A binder for this site has to cover greasy patches of leucine, isoleucine and methionine while accommodating the charged side chains between them. Burying nonpolar surface is generally favorable, but stripping water from a charge is costly unless a partner replaces it.

The target is a CBS domain-containing protein from an unclassified Bacteriovorax, possibly a single domain of it: MTELVELLEYTISELGANKPKLVLQTDKVSKALNLMRENGATSCLVVNEDASLAGIITERDIIQNITGHDELLNDPIEKHMTKDPQTVKANDSVIIALSLMSRGKFRNLPVIDMEGKATGVINMSDVMLFFTNHLRDD

The starting design is a 72-residue minibinder of two helices joined by a loop: MSLKELIEILERALGQAQEDTREFNAALENVSPGNRALGQSWVERYDGEIRTIEKVLRRLRRAYRRARRRRR

Predicted starting complex, target first:
């Protein structure tokens, strides 16, 4: 029981967010695809030039909307990204992040700082792995 | 948040992950050969996620049943 209570209290900073792959709204969709391929990533965060978050483009966007339509690889990312996505901060709870992803039906959640700049990304797998590492079999 | 509520959130996440995996596999049938390996790697990630959610759910459901027995 103590372990479960601790899970409710862990923060995103304690989980540790992944280093995000960053693109600009005006970059081509092909750039996001290449970054995901090269890094084994499932998303790119779309930022403004000052590093503030503008959106997210994910593996789902690529597979469902872009594959089979190679002409769309030359589109600007802003045409295919999710604008103004839900975000969290490093001091938010891991449980809040899980609830947001589950209710919003998305798997990648940007982490921003107090200035709105993109500092990380977490996904459902990160949270689940964190839980398994912090739960003991009794 | 209660243990029951956490279980319900994870059950929703599991169902969504299973549906996403089915949709993704269907989409991969139409993917050009150059993108197939990348898409398959994403499917493998989703399969792993499903297994991990199921493992966490098993542990949480066990804990929930133990807590209910102690209250009775």
């Amino acid at each position: 029981m103590t372990e479960l209570v601790e899970l409710l209290e862990y923060t995103i900073s304690e989980l540790g967010a992944n280093k995000p792959k960053l693109v600009l709204q005006t970059d081509k969709v092909s750039k996001a695809l290449n970054l995901m391929r090269e890094n084994g990533a499932t998303s790119c965060l779309v930022v403004n030039e000052d590093a503030s978050l503008a959106g997210i483009i994910t593996e789902r966007d690529i597979i469902q909307n872009i594959t089979g339509h190679d002409e769309l690889l030359n589109d600007p990312i802003e045409k295919h990204m999710t604008k103004d996505p839900q975000t969290v901060k490093a001091n938010d709870s891991v449980i809040i992040a899980l609830s947001l992803m589950s209710r919003g039906k998305f798997r990648n959640l940007p982490v921003i700082d107090m200035e709105g700049k993109a500092t990380g990304v977490i996904n459902m797998s990160d949270v689940m792995l964190f839980f398994t590492n912090h739960l003991r079999d009794d | 948040m209660s243990l029951k509520e956490l279980i319900e959130i994870l059950e929703r996440a599991l169902g969504q992950a299973q549906e996403d995996t089915r949709e993704f596999n269907a989409a991969l049938e139409n993917v050009s050969p150059g993108n197939r390996a990348l898409g398959q790697s994403w499917v493998e990630r989703y399969d792993g996620e499903i297994r991990t959610i199921e493992k966490v759910l098993r542990r949480l459901r066990r804990a929930y049943r133990r807590a209910r027995r102690r209250r009775r």

Every structure and binding effect described here is computed rather than measured. Each mutant is built on the best design so far and compared with it, and swapped residues always belong to the binder.

## Position 67

Ala67 to Asp is predicted to be neutral. Near the end of the second helix, both side chains only graze the target's Met1, so the new charge probably stays in water. Ala67 is kept.

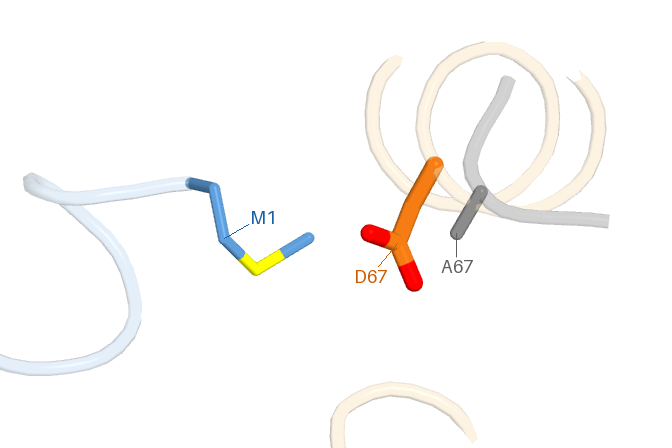
Ala67 to Asp beside target Met1, with the old side chain gray, the new one orange and target residues blue. In every panel, a dashed line is a polar contact in that particular model; only those that persist from model to model count as bonds in the text.

## Positions 17, 20 and 23

Ala17 to Ile, Asp20 to Glu and Glu23 to Trp, all in the first helix, are together predicted to be tolerated, without gain. Ile17 settles against the target's Arg107, and Trp23 covers its Arg60, Ile63 and Gln64. However, Asp20 forms salt bridges to both arginines, while Glu20 keeps only Arg60. Added packing may offset lost charge pairing. None is retained.

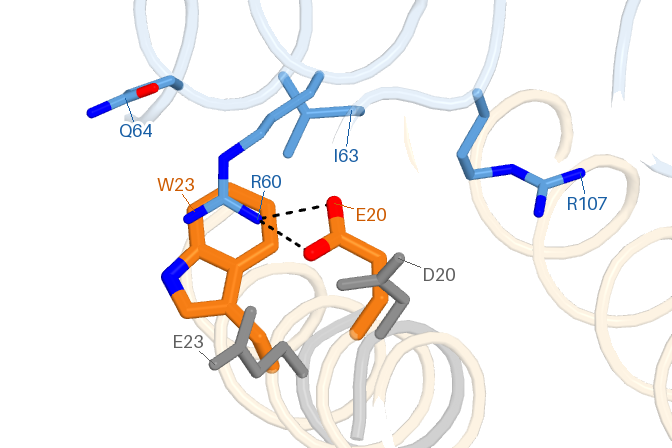
Asp20 to Glu and Glu23 to Trp, with target Arg60, Ile63, Gln64 and Arg107.

## Position 38

Leu38 to Phe is predicted to leave binding about the same. Early in the second helix, either residue rests on the target's Leu33 and Arg37, so the ring finds no new partner. Leu38 stays.

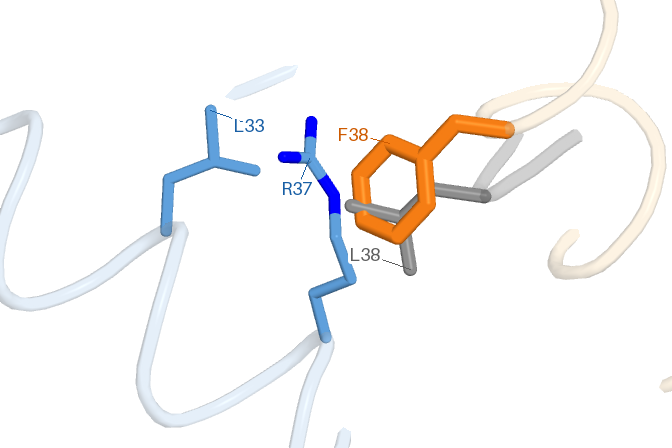
Leu38 to Phe, with target Leu33 and Arg37.

## Position 16

Gln16 to Asp is predicted to be neutral. Both residues lie against the target's Lys105, and the new carboxylate forms no salt bridge in this model. The swap is set aside.

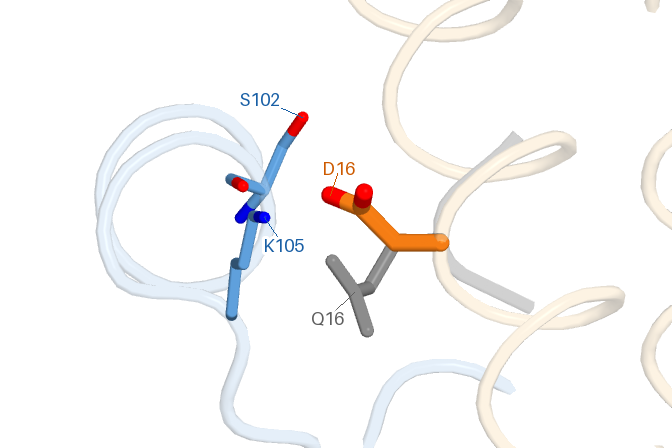
Gln16 to Asp, with target Ser102 and Lys105.

## Positions 23, 42 and 59

Glu23 to Gln, Trp42 to Tyr and Arg59 to Glu are jointly predicted to be tolerated. Tyr42 keeps the hydrogen bond to the backbone of target Ala41 but loses tryptophan's contacts with target Met36, Ile62 and Ile63. Glu59 gives up arginine's backbone hydrogen bonds and its salt bridge to target Asp137. Position 23 still only brushes target Gln64. New packing elsewhere, on target Gln64 and Thr67, may compensate. The mutant is not adopted.

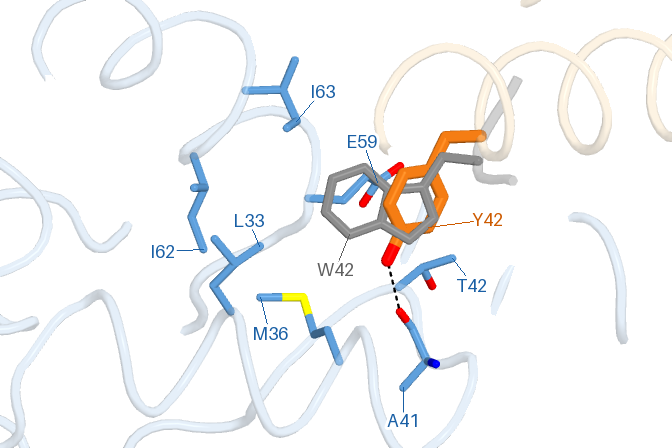
Trp42 to Tyr, with target Met36, Ala41, Thr42, Glu59, Ile62 and Ile63.

## Positions 6, 13 and 59

Leu6 to Val, Ala13 to Glu and Arg59 to His are predicted to diminish binding and are discarded. Val6 touches the target's Leu8. Glu13 gains a salt bridge to target Arg107 but puts a charge against target Met124, which could be costly. His59 still touches target Leu135 without arginine's polar bonds. Since the Glu59 mutant also loses those bonds and holds level, that loss is an unconvincing explanation alone.

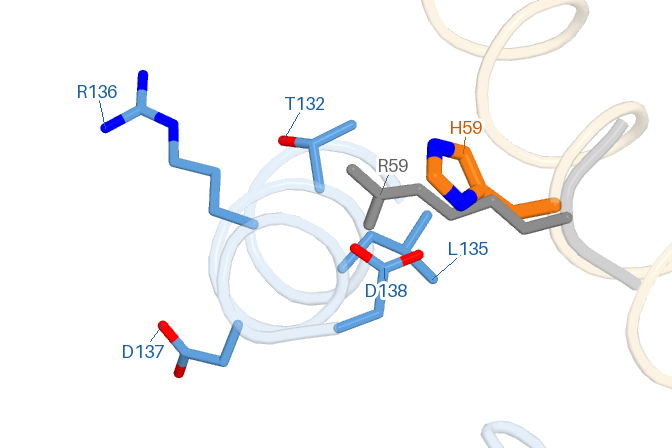
Arg59 to His, with target Thr132, Leu135 and Asp137.

## Position 12

Arg12 to Leu is predicted to boost binding, making this the best design so far. The contacts explain little: arginine skims the target's Ser102 and Arg103, and leucine skims only Ser102. Removing a positive charge from the first helix may relieve repulsion from this basic part of the target.

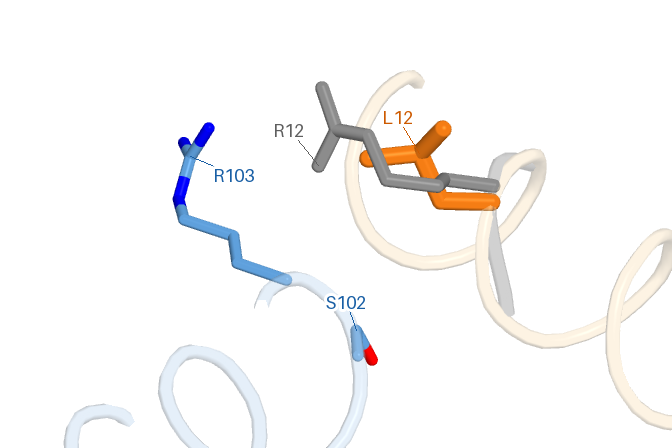
Arg12 to Leu, with target Ser102 and Arg103.

## Position 49

Glu49 to Asp is predicted to be tolerated, with no advantage. Midway along the second helix, the shorter acid loses contact with target Met124 but preserves the salt bridge to target Arg107 and a hydrogen bond to target Ser125. The charge seems to matter more than the reach. Glu49 remains.

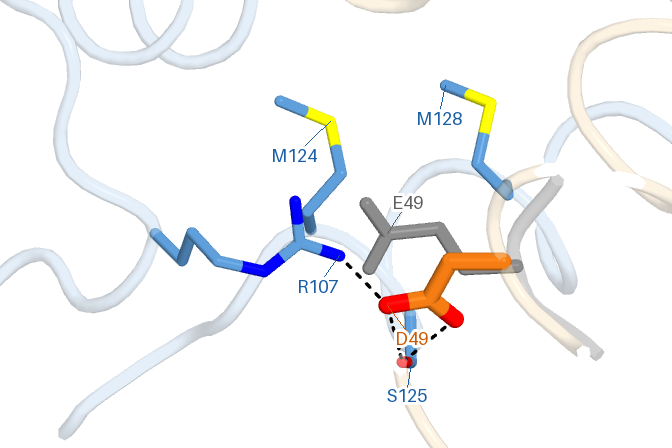
Glu49 to Asp, with target Arg107, Met124 and Ser125.

## Position 16 revisited

Gln16 to Asp, now alongside Leu12, is again predicted to be neutral. This time aspartate adds salt bridges to the target's Arg60 and Arg107 while still touching its Lys105. Exposed ion pairs may do little more than repay the cost of shedding water. Gln16 stays for now.

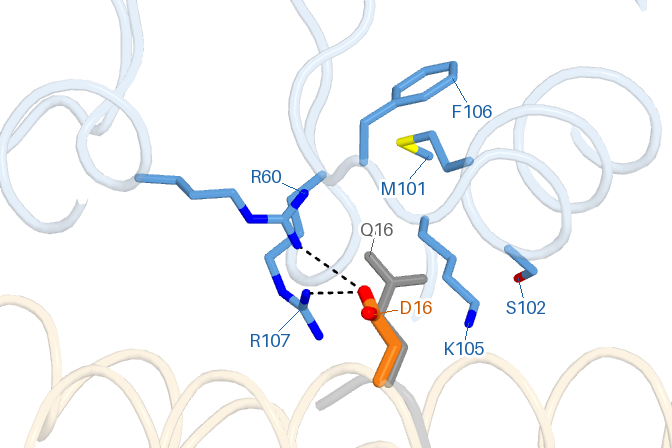
Gln16 to Asp, with target Arg60, Lys105 and Arg107.

## Positions 3, 49 and 66

The mutant combining Leu3 to Lys, Glu49 to Gln and Arg66 to Tyr is predicted to bind more weakly and is dropped. Lys3 abandons leucine's nonpolar contact with target Leu4. Gln49 hydrogen-bonds to target Arg107 and Ser125 but cannot form a salt bridge. Tyr66 loses arginine's pairing with target Asp138 and finds no lasting replacement. Any of these could contribute.

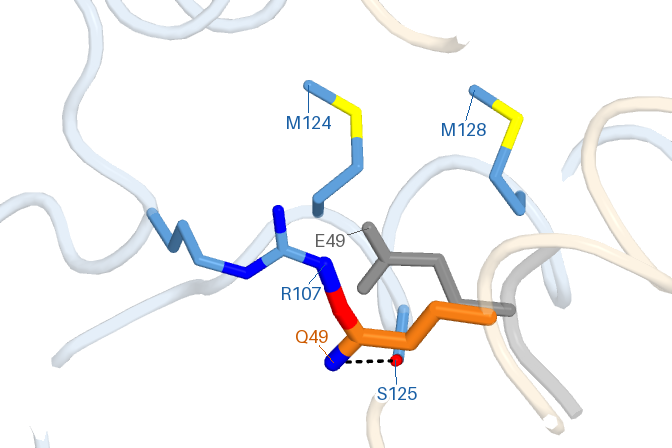
Glu49 to Gln, with target Arg107, Met124 and Ser125.

## Position 49 revisited

Glu49 to Tyr is predicted to be severely damaging. The ring lies against the target's Met124 and Met128, and tyrosine hydrogen-bonds to its Arg107, but the salt bridge and the bonds to target Ser125 disappear. Given that aspartate is tolerated, this spot appears to need a compact acid, for which extra nonpolar contact is no substitute. Glu49 is kept.

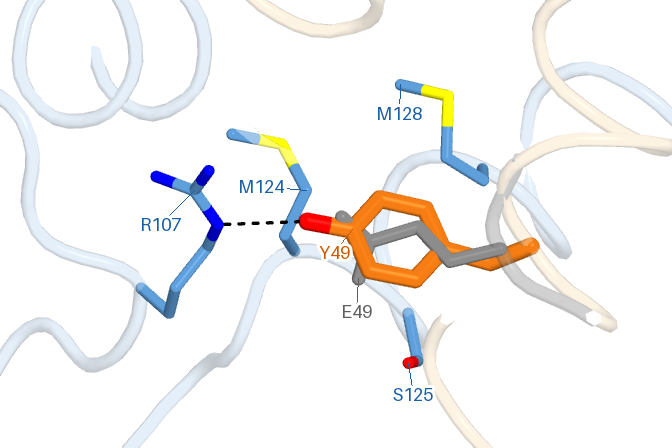
Glu49 to Tyr, with target Arg107, Met124, Ser125 and Met128.

## Position 41

Ser41 to Gln is predicted to be neutral. Neither side chain makes lasting contact with the target from this spot on the second helix, and serine stays.

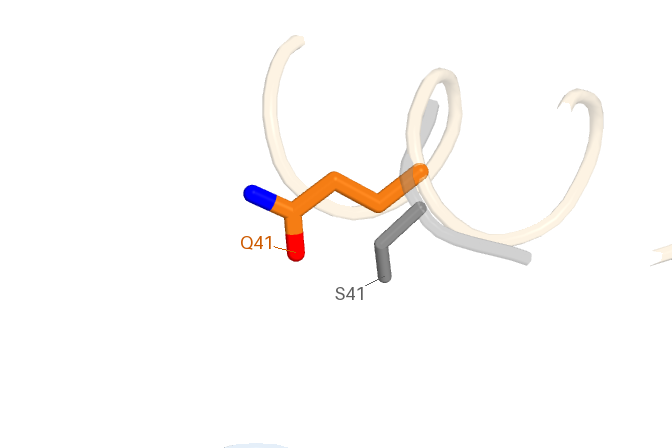
Ser41 to Gln, with no target residue near enough to draw.

## Positions 10, 45 and 49

Leu10 to Glu, Arg45 to Leu and Glu49 to Asp are together predicted to be deleterious, so none is kept. Glu10 loses leucine's contact with target Leu98 and brings a charge against target Met128 and Phe131. Leu45 cannot donate arginine's hydrogen bond to the backbone of target Gly40. Asp49 still pairs with target Arg107 and is tolerated alone, so suspicion falls on the other swaps.

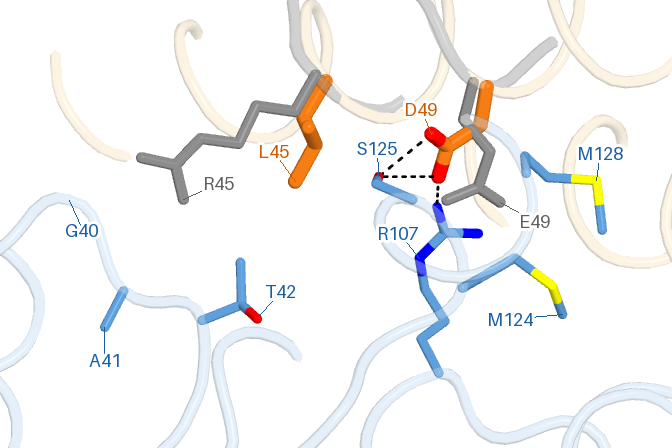
Glu49 to Asp and Arg45 to Leu, with target Gly40, Thr42, Arg107 and Ser125.

## Positions 9, 16 and 35

Ile9 to Leu, Gln16 to Asp and Asn35 to Leu are predicted to be advantageous, and all enter the best design so far. Leu9 retains isoleucine's contacts with target Leu98 and Ser99, extends to target Ser102 and Arg103, and makes a backbone hydrogen bond to Ser102. Asp16 again bridges target Arg60 and Arg107. Leu35 trades a hydrogen bond to target Arg37 for packing against target Thr67. As Asp16 alone is neutral, the leucines are plausible contributors, though neither is tested separately.

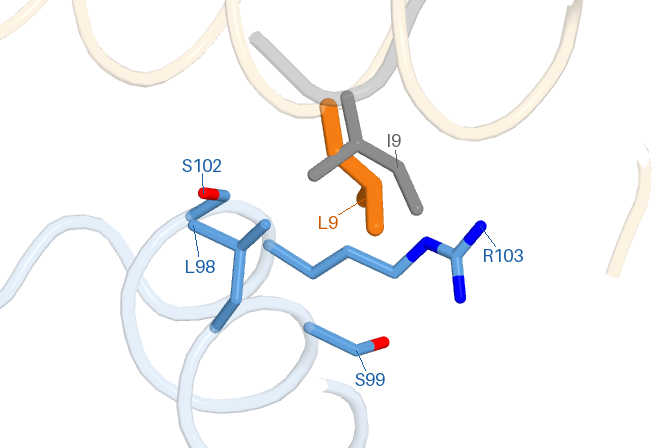
Ile9 to Leu, with target Leu98, Ser99, Ser102 and Arg103.

## Positions 39, 41 and 46

With Gly39 to Thr, Ser41 to Gln and Tyr46 to Phe, the mutant is predicted to bind more tightly and becomes the best design so far. Thr39 rests on target Ile63, which glycine scarcely reaches. Gln41 remains out of contact. Phe46 loses tyrosine's hydrogen bonds to target Glu59 and Arg107 but still lies against both, suggesting the hydroxyl is dispensable. Closer nonpolar fit may explain the gain, but no single swap can be credited.

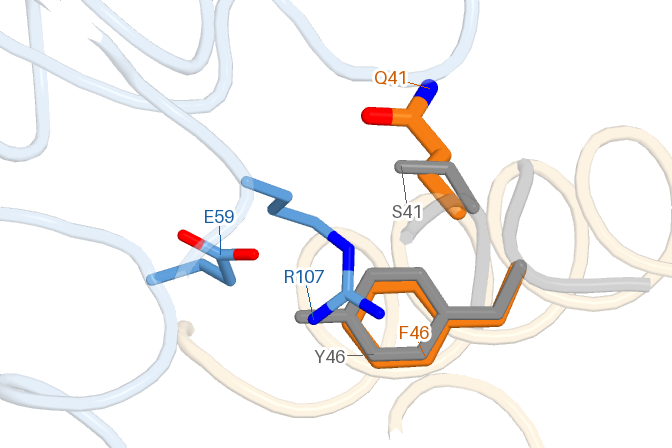
Tyr46 to Phe and Ser41 to Gln, with target Glu59 and Arg107.

## Positions 46, 59 and 67

Phe46 to Met, Arg59 to Ile and Ala67 to Gly are predicted to be neutral overall and are not retained. Met46 keeps contact with target Arg107 but leaves target Glu59. Ile59 exchanges hydrogen bonds to the backbone of target Thr132 and Leu135 for packing on its Leu135 and Asp137. Gly67 loses only a faint touch on target Met1.

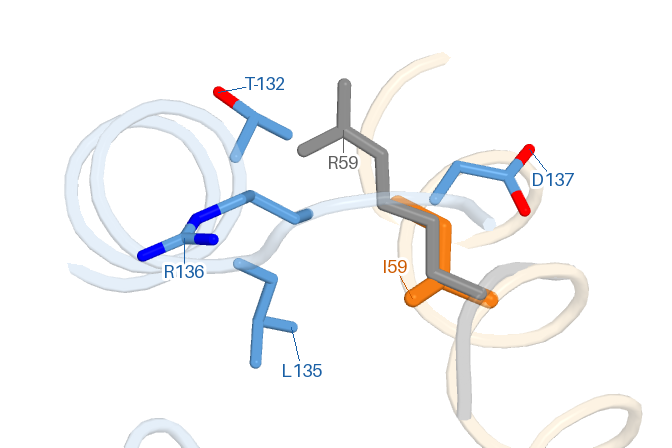
Arg59 to Ile, with target Thr132, Leu135 and Asp137.

## The resulting design

The overall best carries Leu9, Leu12, Asp16, Leu35, Thr39, Gln41 and Phe46. It is predicted to bind far more tightly than the start, with a confidently modelled interface.

Its sequence is: MSLKELIELLELALGDAQEDTREFNAALENVSPGLRALTQQWVERFDGEIRTIEKVLRRLRRAYRRARRRRR

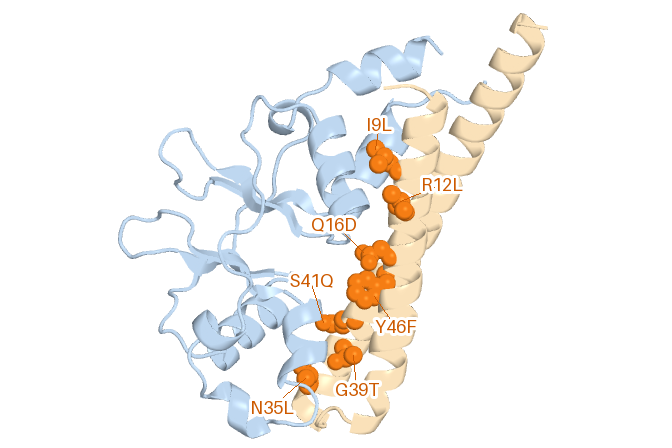
The whole final complex, with the target pale blue, the binder pale orange and the changed side chains as orange spheres.

## What this target wants

The predictions most clearly favor an acid at binder position 49, either Glu or Asp, facing target Arg107 and Ser125. Binder Asp16 and Asp20 also pair with target Arg60 and Arg107, although Asp16 brings no gain alone. Near target Arg103, binder position 12 does better with leucine than arginine.

Around these charges, the models favor nonpolar packing: binder Leu9 and Leu10 on target Leu98, Ala13 on target Met124, and Phe24, Thr39 and Trp42 around target Ile63. Binder Leu35 meets target Leu33 and Ile62, and Phe46 lies against target Glu59 and Arg107. Binder positions 38, 41 and 67 accept the substitutions tried, and position 59 does not appear to require arginine.

Above all, the predictions argue against a bulky, uncharged replacement for binder Glu49. More tentatively, since the evidence comes from combined swaps, they discourage charges at binder positions 3, 10 and 13 and the loss of binder Arg45 or Arg66.